Q: What is the target, and what is being tried against it?
A: The target is a WGR domain protein from Planctomycetia, and the sequence shown may be one domain of it. WGR domains are named for a conserved tryptophan-glycine-arginine motif. The binder is a nanobody, numbered sequentially along the chain rather than by an antibody scheme.
Target sequence: MENLIRLAFEAHSIELNRHRHYEITVGRDLFDDWTVAIRYGRVGAGGQAQRWAAKQTADVKRLVSERLRRRLTAKKRIGCPYRLVMLDSAPGLDAAAWLPRELMARFF
Starting binder: QVQLQESGGGLVQPGGSLRLSCSASGSTSSIDTMGWYRQALGKQRELVANIASDGLTKYIDSVKGRFTISRDNAKNMVYLQMNSLKPEDTAVYFCNAHVFDEDGDDDEVQYWGQGTQVTVSS

Computed backbone of the complex, before any changes:
């Protein structure tokens, strides 16, 4: 299964003409490496895209946590906060093992 | 890196029109918003108008109805059509771009052109 966890966030300010999305996708590639794909930019635009691959889940979990924590500073950095708009995970995957509970609570 | 170059400034009588152009080059796929600022002699630089990649615009009140910003994403161009010009529109006009940071997160860095002079005199 290539996509195991997908998170999407949005940040909006009419006053700043700012409408952002930020998406994190965790999966596995054909070489059985863990992958992280990150996409962000203006809602509806192609935006920016990045990918990482790692053999160890700890490296992927660390990257995901760092990017989630960065979203919490968005009001200061970009003038509007991110809110979670989608969380999807594969059947049978323990999403809580990948997404720190205390961190995810900050987005509800 | 993004480079911005303005053109189209000049001297015009009150009530006249000018069209400013801004050409963007470099890492243009990373541009989020583009816009125009102006700076009159002895004053701070102020926003005039901006336009996002989806075409949504914002104007300051003093130019609404007189100025129109537009964007050609395929050519990496932004235009400011300036109609019904007044002496208080006299300023150096700067093209601006907000560009996503190369380090791969949603931070932005601003880039500026050198400016083009607009003079409206009776």
């Amino acid at each position: 299964m290539e996509n195991l966890i997908r998170l999407a966030f949005e940040a909006h300010s009419i006053e700043l003409n700012r409408h952002r999305h930020y998406e994190i996708t965790v999966g596995r590639d054909l070489f059985d490496d863990w992958t992280v794909a990150i996409r962000y930019g203006r809602v509806g635009a192609g935006g920016q895209a990045q990918r990482w691959a790692a053999k160890q889940t700890a490296d992927v979990k660390r990257l995901v946590s760092e990017r989630l924590r960065r979203r919490l500073t968005a009001k200061k950095r970009i003038g509007c906060p991110y809110r979670l708009v989608m969380l999807d995970s594969a059947p049978g995957l323990d999403a809580a093992a990948w997404l720190p509970r205390e961190l995810m609570a900050r987005f509800f | 890196q993004v480079q911005l170059q303005e053109s189209g400034g000049g001297l015009v009588q009150p009530g006249g029109s000018l069209r400013l152009s801004c050409s963007a080059s470099g890492s243009t796929s990373s541009i989020d918003t583009m816009g125009w600022y102006r700076q009159a002699l002895g004053k701070q630089r102020e926003l005039v108008a901006n336009i996002a990649s989806d075409g949504l615009t914002k104007y300051i009140d003093s130019v609404k109805g007189r100025f129109t910003i537009s964007r050609d994403n395929a050519k990496n161009m932004v235009y400011l059509q300036m109609n019904s010009l007044k002496p208080e529109d006299t300023a150096v006009y700067f093209c601006n771009a907000h560009v996503f940071d190369e380090d791969g997160d949603d931070d932005e860095v601003q880039y500026w052109g050198q400016g083009t002079q607009v003079t409206v005199s009776s």

Q: What does the target's site look like, and how does the starting binder meet it?
A: The site is rich in positive charge: R18, R20 and R42 on strands, R70, R71 and R77 on helices. Around them lie Y22, Y40, G41 and Q50, a helical I78, and loop residues I14, E15, L16 and Y82. The binder's CDR1 offers D32 to the target's R20. Its CDR2 reaches N17 through N50 and L56, and R42 through D54. Its CDR3 places F100 on R20, Y40 and G41, and runs an acidic stretch, D105 to E108, along the arginines. Every structure and outcome here is computed, not measured, so whether any design truly binds is unknown. Each mutant is compared with the incumbent, the best design so far.

Q: Take K58Y/E102P. In the starting binder, K58 in CDR2 only grazes the target's E15 and N17, and E102 in CDR3 holds no steady contact. Judge the K58Y/E102P mutant: does predicted binding drop?
A: Yes, it drops, and the starting design remains the incumbent. Y58 now packs on E15, and P102 on Y22 and Y40. D32 gains a salt bridge with R42, but D105 loses its salt bridge with R71, which may be part of the cost. The two substitutions cannot be separated.

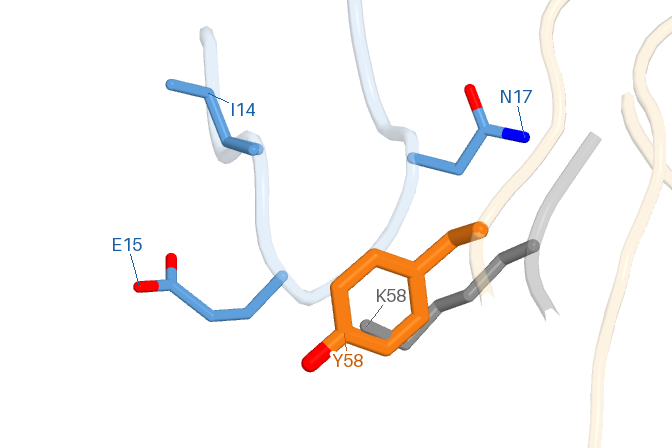
Close-up of K58Y near the target's I14, E15 and N17, with the old side chain gray, the new one orange and target residues blue. These views use one predicted model apiece and draw its polar contacts as dashes; some don't hold up in repeat predictions, and the text doesn't count them.

Q: Next is I51V/F100I. I51 in CDR2 has no steady target contact, while F100 in CDR3 packs on R20, Y40, G41 and Q48. Is the mutant a stronger or weaker predicted binder than the incumbent?
A: Stronger, so I51V/F100I becomes the incumbent. V51 just brushes N17. I100 keeps R20, Y40 and G41 but gives up Q48, and D32 now forms a salt bridge with R42. Perhaps a smaller, non-aromatic side chain at 100 suits this patch better, though I51V comes along with it.

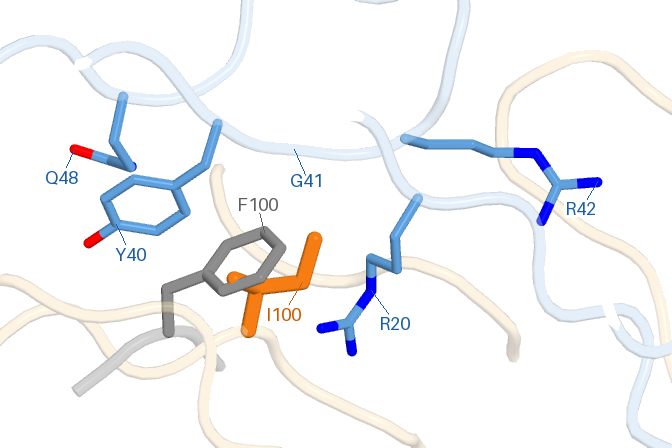
Close-up of F100I with the target's R20, Y40, G41, R42 and Q48.

Q: Now K58R/D107L/E108Q. K58 packs on E15 and forms a salt bridge with it. In CDR3, D107 forms salt bridges with R70 and R77, and E108 with R18 and R20. Briefly: K58R/D107L/E108Q and predicted binding?
A: Impairs it; the incumbent stays. The binder shifts on the target. R58 still packs on E15 and its side chain hydrogen-bonds to the backbone of I14, but L107 and Q108 make only glancing contacts around R77. The likely reason is the loss of two negative charges facing arginines.

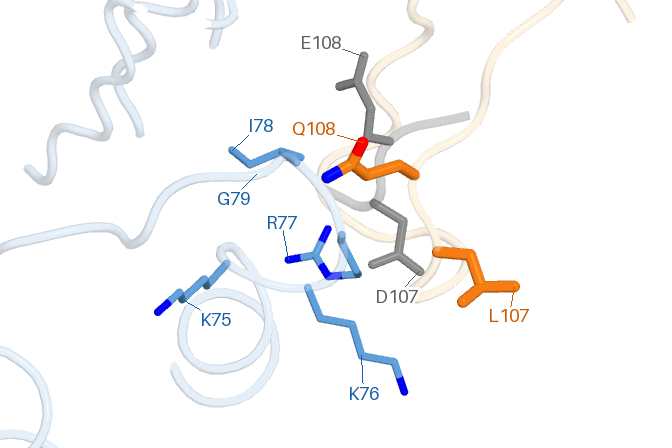
Close-up of D107L and E108Q, the old binder laid onto the new pose, with the target's K75, K76, R77, I78 and G79.

Q: Consider D54E/I100Y. D54 in CDR2 packs on R42 and forms a salt bridge with it; I100 packs on R20, Y40 and G41. Judge the D54E/I100Y mutant: does predicted binding drop?
A: Yes, by a large margin, and it is not carried forward. E54 keeps the salt bridge but not the packing. Y100 holds the old contacts and adds Q48, while D32 and T33 lose packing on R42 and N17. Tyrosine's bulk and polarity may fit poorly at 100, but the contacts do not explain so large a fall.

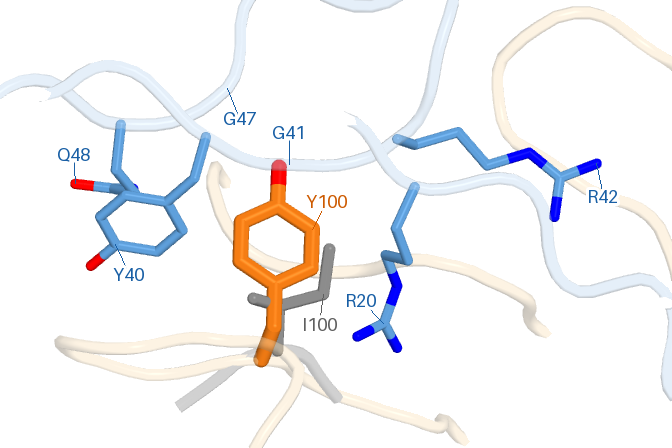
Close-up of I100Y with the target's R20, Y40, G41, R42, G47 and Q48.

Q: N50T/D54P/L56F changes three CDR2 positions. N50 hydrogen-bonds to N17, D54 pairs with R42, and L56 packs on N17 and hydrogen-bonds to it through its backbone. Is this mutant a stronger or weaker predicted binder than the incumbent?
A: Far weaker, so the incumbent holds. The model finds no placement it can trust, which leaves no new contacts to read. Losing the negative charge opposite R42 is a plausible contributor, but nothing here isolates it.

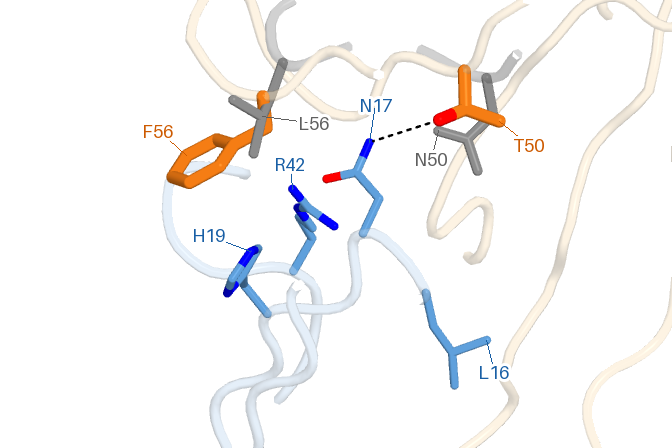
Close-up of N50T and L56F with the target's L16, N17, H19 and R42.

Q: K58F/H98D/I100F comes next. K58 pairs with E15, H98 in CDR3 hydrogen-bonds to R18, and I100 packs on R20, Y40 and G41. Briefly: K58F/H98D/I100F and predicted binding?
A: Impairs it, and the incumbent is unchanged. F58 packs on I14 and E15, and D98 gains a salt bridge with R18. F100, however, no longer packs on Y40, and D101 loses its backbone hydrogen bond there. The larger aromatic ring at 100 may be a poorer fit than isoleucine.

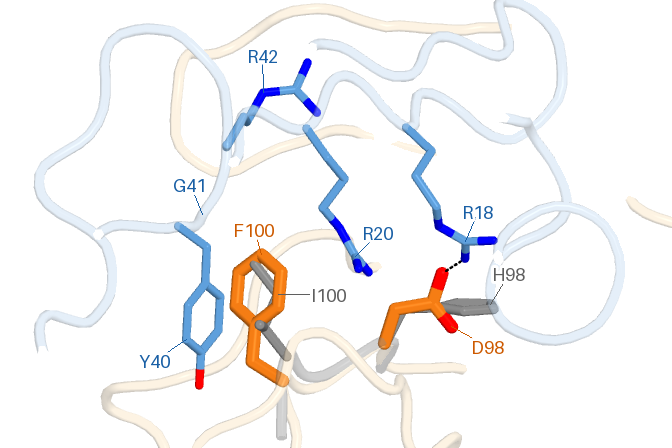
Close-up of H98D and I100F with the target's R18, R20, Y40, G41 and R42.

Q: In D32L/T57A/D107G, D32 of CDR1 packs on R42 and forms a salt bridge with it, T57 of CDR2 only skims N17, and D107 pairs with R70 and R77. Judge the mutant: does predicted binding drop?
A: Yes, it falls far, and the incumbent stays. L32 packs on R20 instead, A57 still only skims N17, and G107 lightly touches R20 and I78. The probable cause is lost charge: both aspartates that paired with arginines are gone.

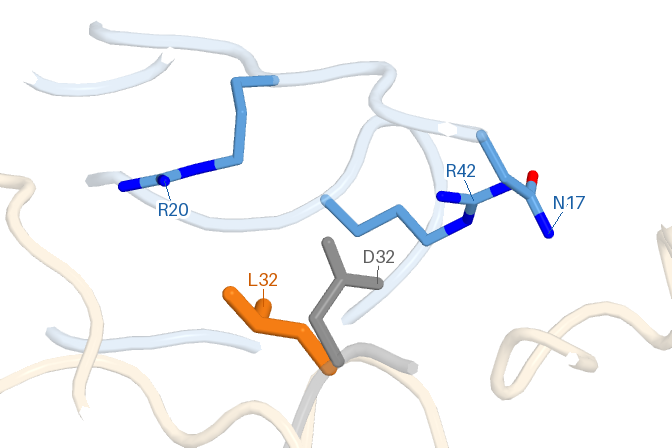
Close-up of D32L with the target's N17, R20 and R42.

Q: D101Q/D105E/D107L works within CDR3. D101 hydrogen-bonds to Y40 through its backbone; D105 does the same, packs on R70 and forms a salt bridge with R71; D107 pairs with R70 and R77. Is this mutant a stronger or weaker predicted binder than the incumbent?
A: Far weaker; it is set aside. Q101 has no steady contact, E105 moves its salt bridge to R70, and L107 hardly meets R77. D106 also loses its backbone hydrogen bond to R20. Swapping a charged residue for a greasy one at 107 probably hurts beside arginines, though the share of each substitution is unknown.

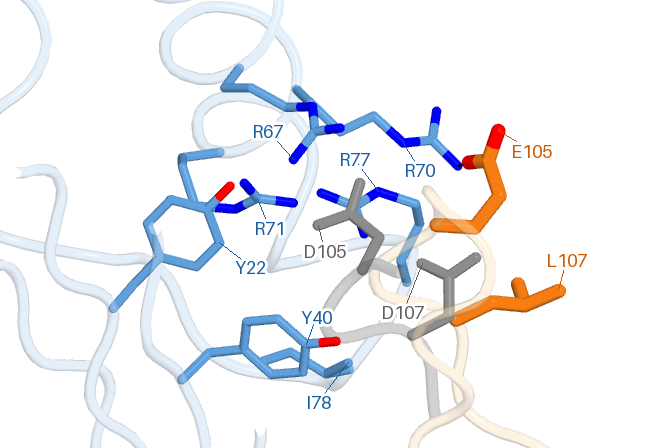
Close-up of D105E and D107L with the target's Y22, Y40, R67, R70, R71, R77 and I78.

Q: D54W/D107Y/E108I replaces three acids. D54 pairs with R42, D107 with R70 and R77, and E108 with R18 and R20. Briefly: D54W/D107Y/E108I and predicted binding?
A: Impairs it severely, so the incumbent stays. The binder takes up a different pose, in which W54 packs on the target's W52, D59, R62 and L63, while Y107 and I108 have no steady contact. Without those negative charges, the arginine-rich site presumably has less hold on the binder.

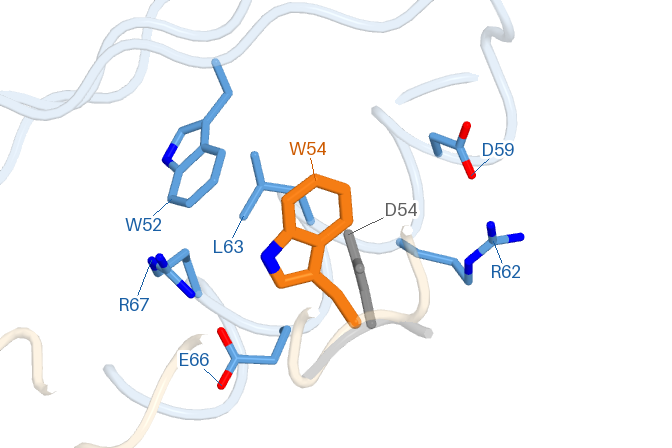
Close-up of D54W, the old binder laid onto the new pose, with the target's W52, D59, R62, L63, E66 and R67.

Q: With D106Q/D107Y/E108Y, the end of the acidic stretch changes. D106 forms salt bridges with R71 and R77 and hydrogen-bonds to Y82; D107 pairs with R70 and R77, E108 with R18 and R20. Judge the mutant: does predicted binding drop?
A: Yes, very much so, and the incumbent remains. No reliable pose emerges, so the new side chains cannot be placed. All three replacements are uncharged, which likely wastes the pull of the surrounding arginines.

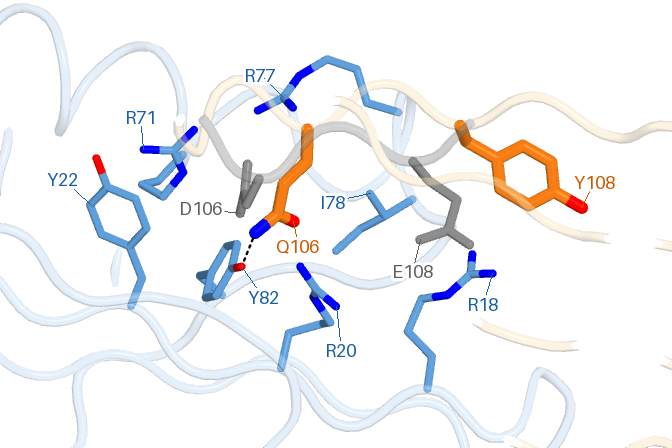
Close-up of D106Q and E108Y with the target's R18, R20, Y22, R71, R77, I78 and Y82.

Q: K58Y/I100F/D106Y touches both CDR2 and CDR3. K58 pairs with E15, I100 packs on R20, Y40 and G41, and D106 pairs with R71 and R77. Is this mutant a stronger or weaker predicted binder than the incumbent?
A: Far weaker, and the incumbent is kept. Again the model offers no dependable pose. Removing the charge at 106 is a reasonable suspect, but the three substitutions arrive together.

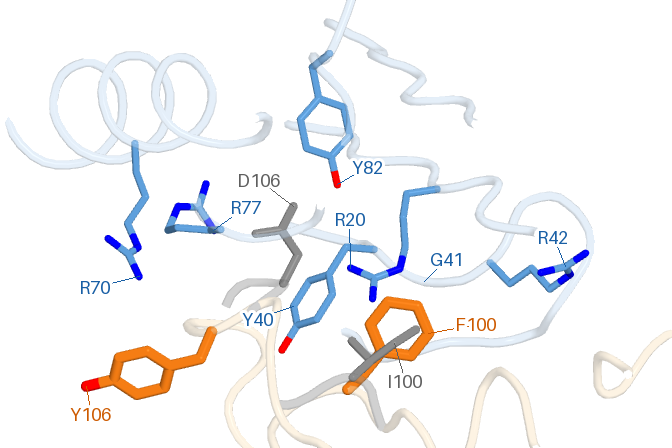
Close-up of I100F and D106Y, the mutant laid onto the earlier design's pose, with the target's R20, Y40, G41, R42, R70, R77 and Y82.

Q: In T33V/K58Y/H98D, T33 of CDR1 packs on N17, K58 pairs with E15, and H98 hydrogen-bonds to R18. Briefly: T33V/K58Y/H98D and predicted binding?
A: Improves it, and this mutant becomes the incumbent. V33 still packs on N17, Y58 packs on I14 and E15, and D98 forms salt bridges with R18 and R20. The side chain of N50 also reaches the backbone of E15. Added negative charge at 98 may help, yet H98D also sits in the weaker K58F/H98D/I100F mutant, so its effect depends on its partners or is outweighed by them.

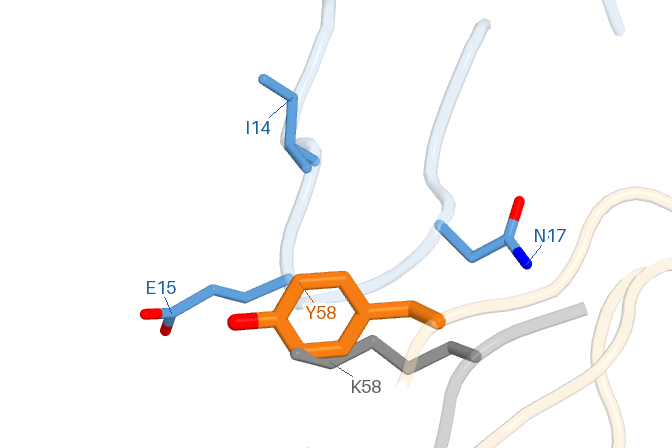
Close-up of K58Y with the target's I14, E15 and N17.

Q: I100Y/D106Y/E108D starts from that new incumbent, where I100 packs on R20, Y40, G41 and R42, D106 scarcely meets R77, and E108 forms a salt bridge with R18. Judge the mutant: does predicted binding drop?
A: Yes, it drops, and the incumbent stands. Y100 keeps only Y40 and G41, Y106 finds no steady partner, and D108 pairs with R20 rather than R18. Since 108 stays acidic, the narrower contact at 100 is a likelier weakness, though not a proven one.

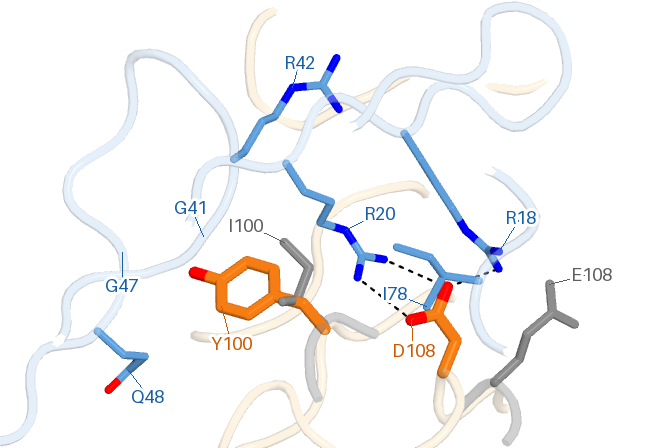
Close-up of I100Y and E108D with the target's R18, R20, G41, R42, G47, Q48 and I78.

Q: L56F/I100V makes two hydrophobic swaps. L56 hydrogen-bonds to N17 through its backbone, and I100 packs on R20, Y40, G41 and R42. Is this mutant a stronger or weaker predicted binder than the incumbent?
A: Weaker; the incumbent stays. F56 retains the backbone hydrogen bond, but V100 packs only on Y40. D106 gains a salt bridge with R71, evidently without making up the difference. Valine is smaller than isoleucine and may simply cover too little here.

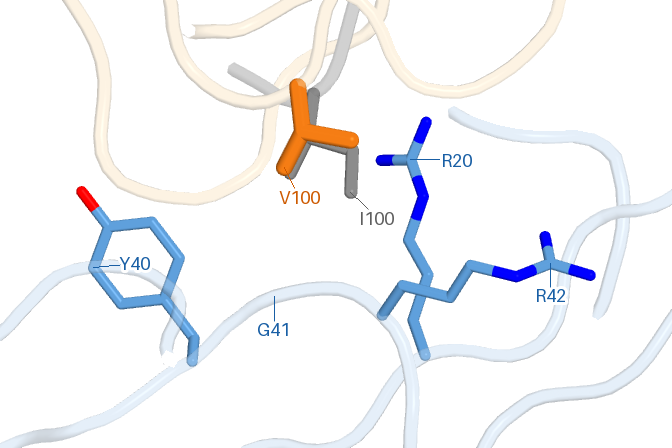
Close-up of I100V with the target's R20, Y40, G41 and R42.

Q: N50Y/S53R returns to CDR2. The side chain of N50 hydrogen-bonds to N17 and to the backbone of E15, while S53 makes slight contact with R42. Briefly: N50Y/S53R and predicted binding?
A: Impairs it strongly, so nothing is carried forward. The pose shifts: Y50 packs on N17 and R42 and hydrogen-bonds to R42, and R53 packs on Q48. D32 loses its salt bridge with R42. Adding positive charge to a site already full of arginines probably does not help.

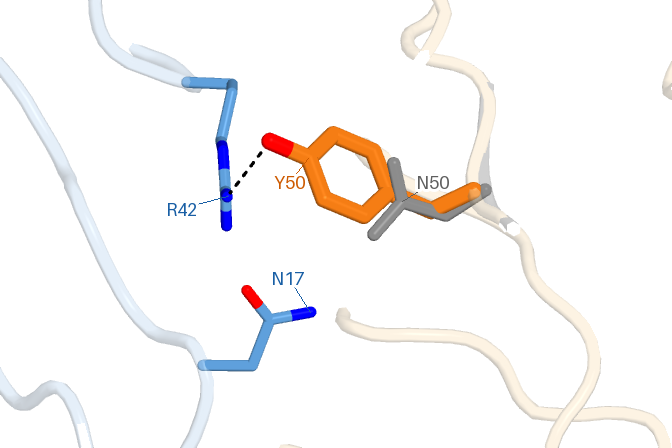
Close-up of N50Y, the old binder laid onto the new pose, with the target's N17 and R42.

Q: For V33Y/L56Q/Y58M, V33 packs on N17, L56 hydrogen-bonds to N17 through its backbone, and Y58 packs on I14 and E15. Judge the mutant: does predicted binding drop?
A: Yes, by a wide margin, and the incumbent remains. The model gives no trustworthy pose, so there are no contacts to explain the fall. The bulkier Y33 may be hard to accommodate, but that is only one possibility among three substitutions.

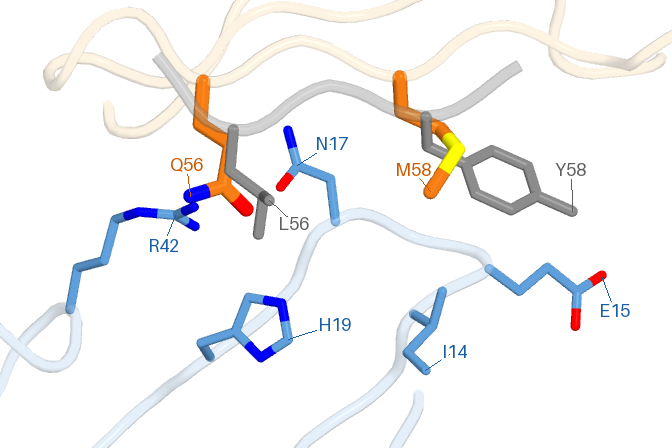
Close-up of L56Q and Y58M with the target's I14, E15, N17, H19 and R42.

Q: E102P/D107E/E108D reworks CDR3. E102 now forms salt bridges with R20 and R71 and packs on Y22 and Y40; D107 barely reaches R77; E108 forms a salt bridge with R18. Is this mutant a stronger or weaker predicted binder than the incumbent?
A: Stronger, and it takes over as the incumbent. P102 makes a backbone hydrogen bond to Y40, E107 gains a salt bridge with R70, and D108 keeps the one with R18. D106 now pairs with R20. Keeping acids at 107 and 108 fits the basic surface, but the contacts do not fully explain why giving up E102 is tolerated.

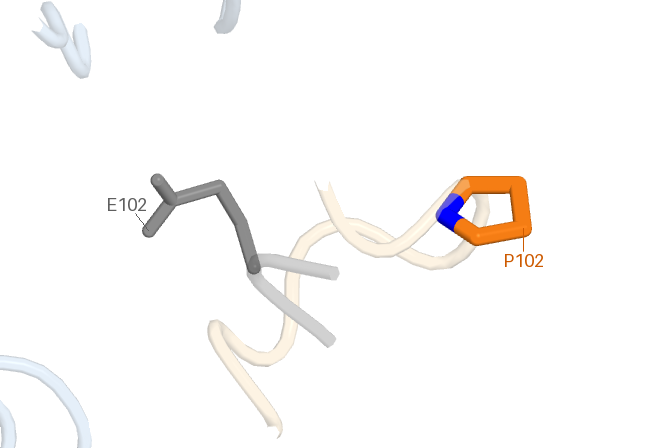
Close-up of E102P, the old binder laid onto the new pose, with no target residue close enough to be drawn.

Q: D54E/Y58I/G104Q is next. D54 packs on R42 and forms a salt bridge with it, Y58 packs on I14 and E15, and G104 hydrogen-bonds to R71 through its backbone. Briefly: D54E/Y58I/G104Q and predicted binding?
A: Impairs it heavily; the incumbent stays. E54 keeps both contacts with R42, but I58 packs on N17 instead, and Q104 only brushes R70. N50 also loses its hydrogen bond to the backbone of E15. Isoleucine lacks tyrosine's aromatic ring, which may matter at 58, though G104Q could weigh just as much.

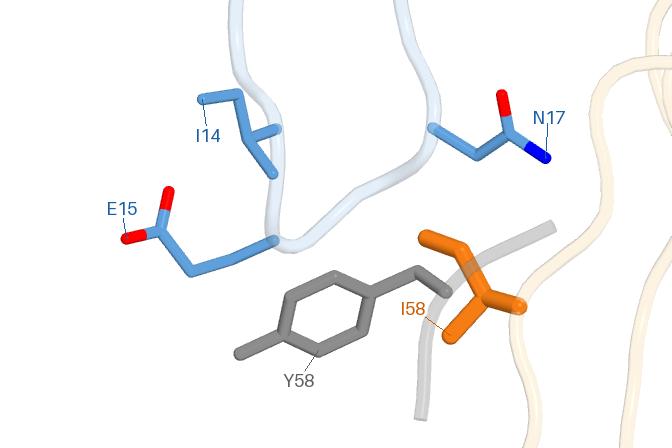
Close-up of Y58I with the target's I14, E15 and N17.

Q: Which design finishes best?
A: The E102P/D107E/E108D mutant, which also carries I51V, F100I, T33V, K58Y and H98D. It is predicted to bind far more strongly than the starting design, with a confidently modelled interface.
Final binder: QVQLQESGGGLVQPGGSLRLSCSASGSTSSIDVMGWYRQALGKQRELVANVASDGLTYYIDSVKGRFTISRDNAKNMVYLQMNSLKPEDTAVYFCNADVIDPDGDDEDVQYWGQGTQVTVSS

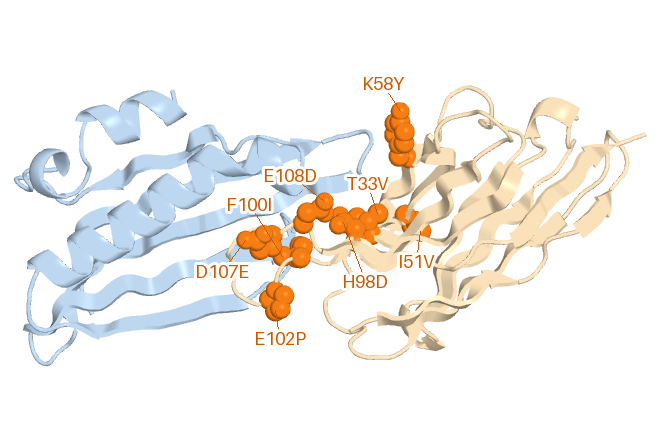
The whole final complex, target pale blue and binder pale orange, with the side chains that differ from the start as orange spheres.

Q: What does this target want from a binder?
A: Above all, the predictions favor negative charge facing its arginines. D32 and D54 meet R42, D98 meets R18 and R20, and D106, E107 and D108 spread across R20, R70, R71 and R18. Every mutant that puts an uncharged residue at 32, 54, 106, 107 or 108 is predicted weaker. Charge alone is not enough, since both mutants with D54E also fall far.

Position 100 favors isoleucine: the mutants that put phenylalanine, tyrosine or valine there in its place all rank lower. Around N17 and E15, the predictions favor N50, L56 and a small V33; the mutants that change N50 or L56, or enlarge V33, do worse. Tyrosine at 58 belongs to the final design but also appears in weaker mutants, so it seems to depend on its surroundings. The same caution applies to P102, which is in one weaker mutant and in the best. G104 is best left alone, given its backbone contact and the poor showing of the one mutant that alters it.

What to avoid is neutralizing the acidic stretch, adding positive charge near R42, or trading I100 for a larger ring or a smaller side chain. Every mutant combines substitutions, so these are leanings for each position, not isolated effects.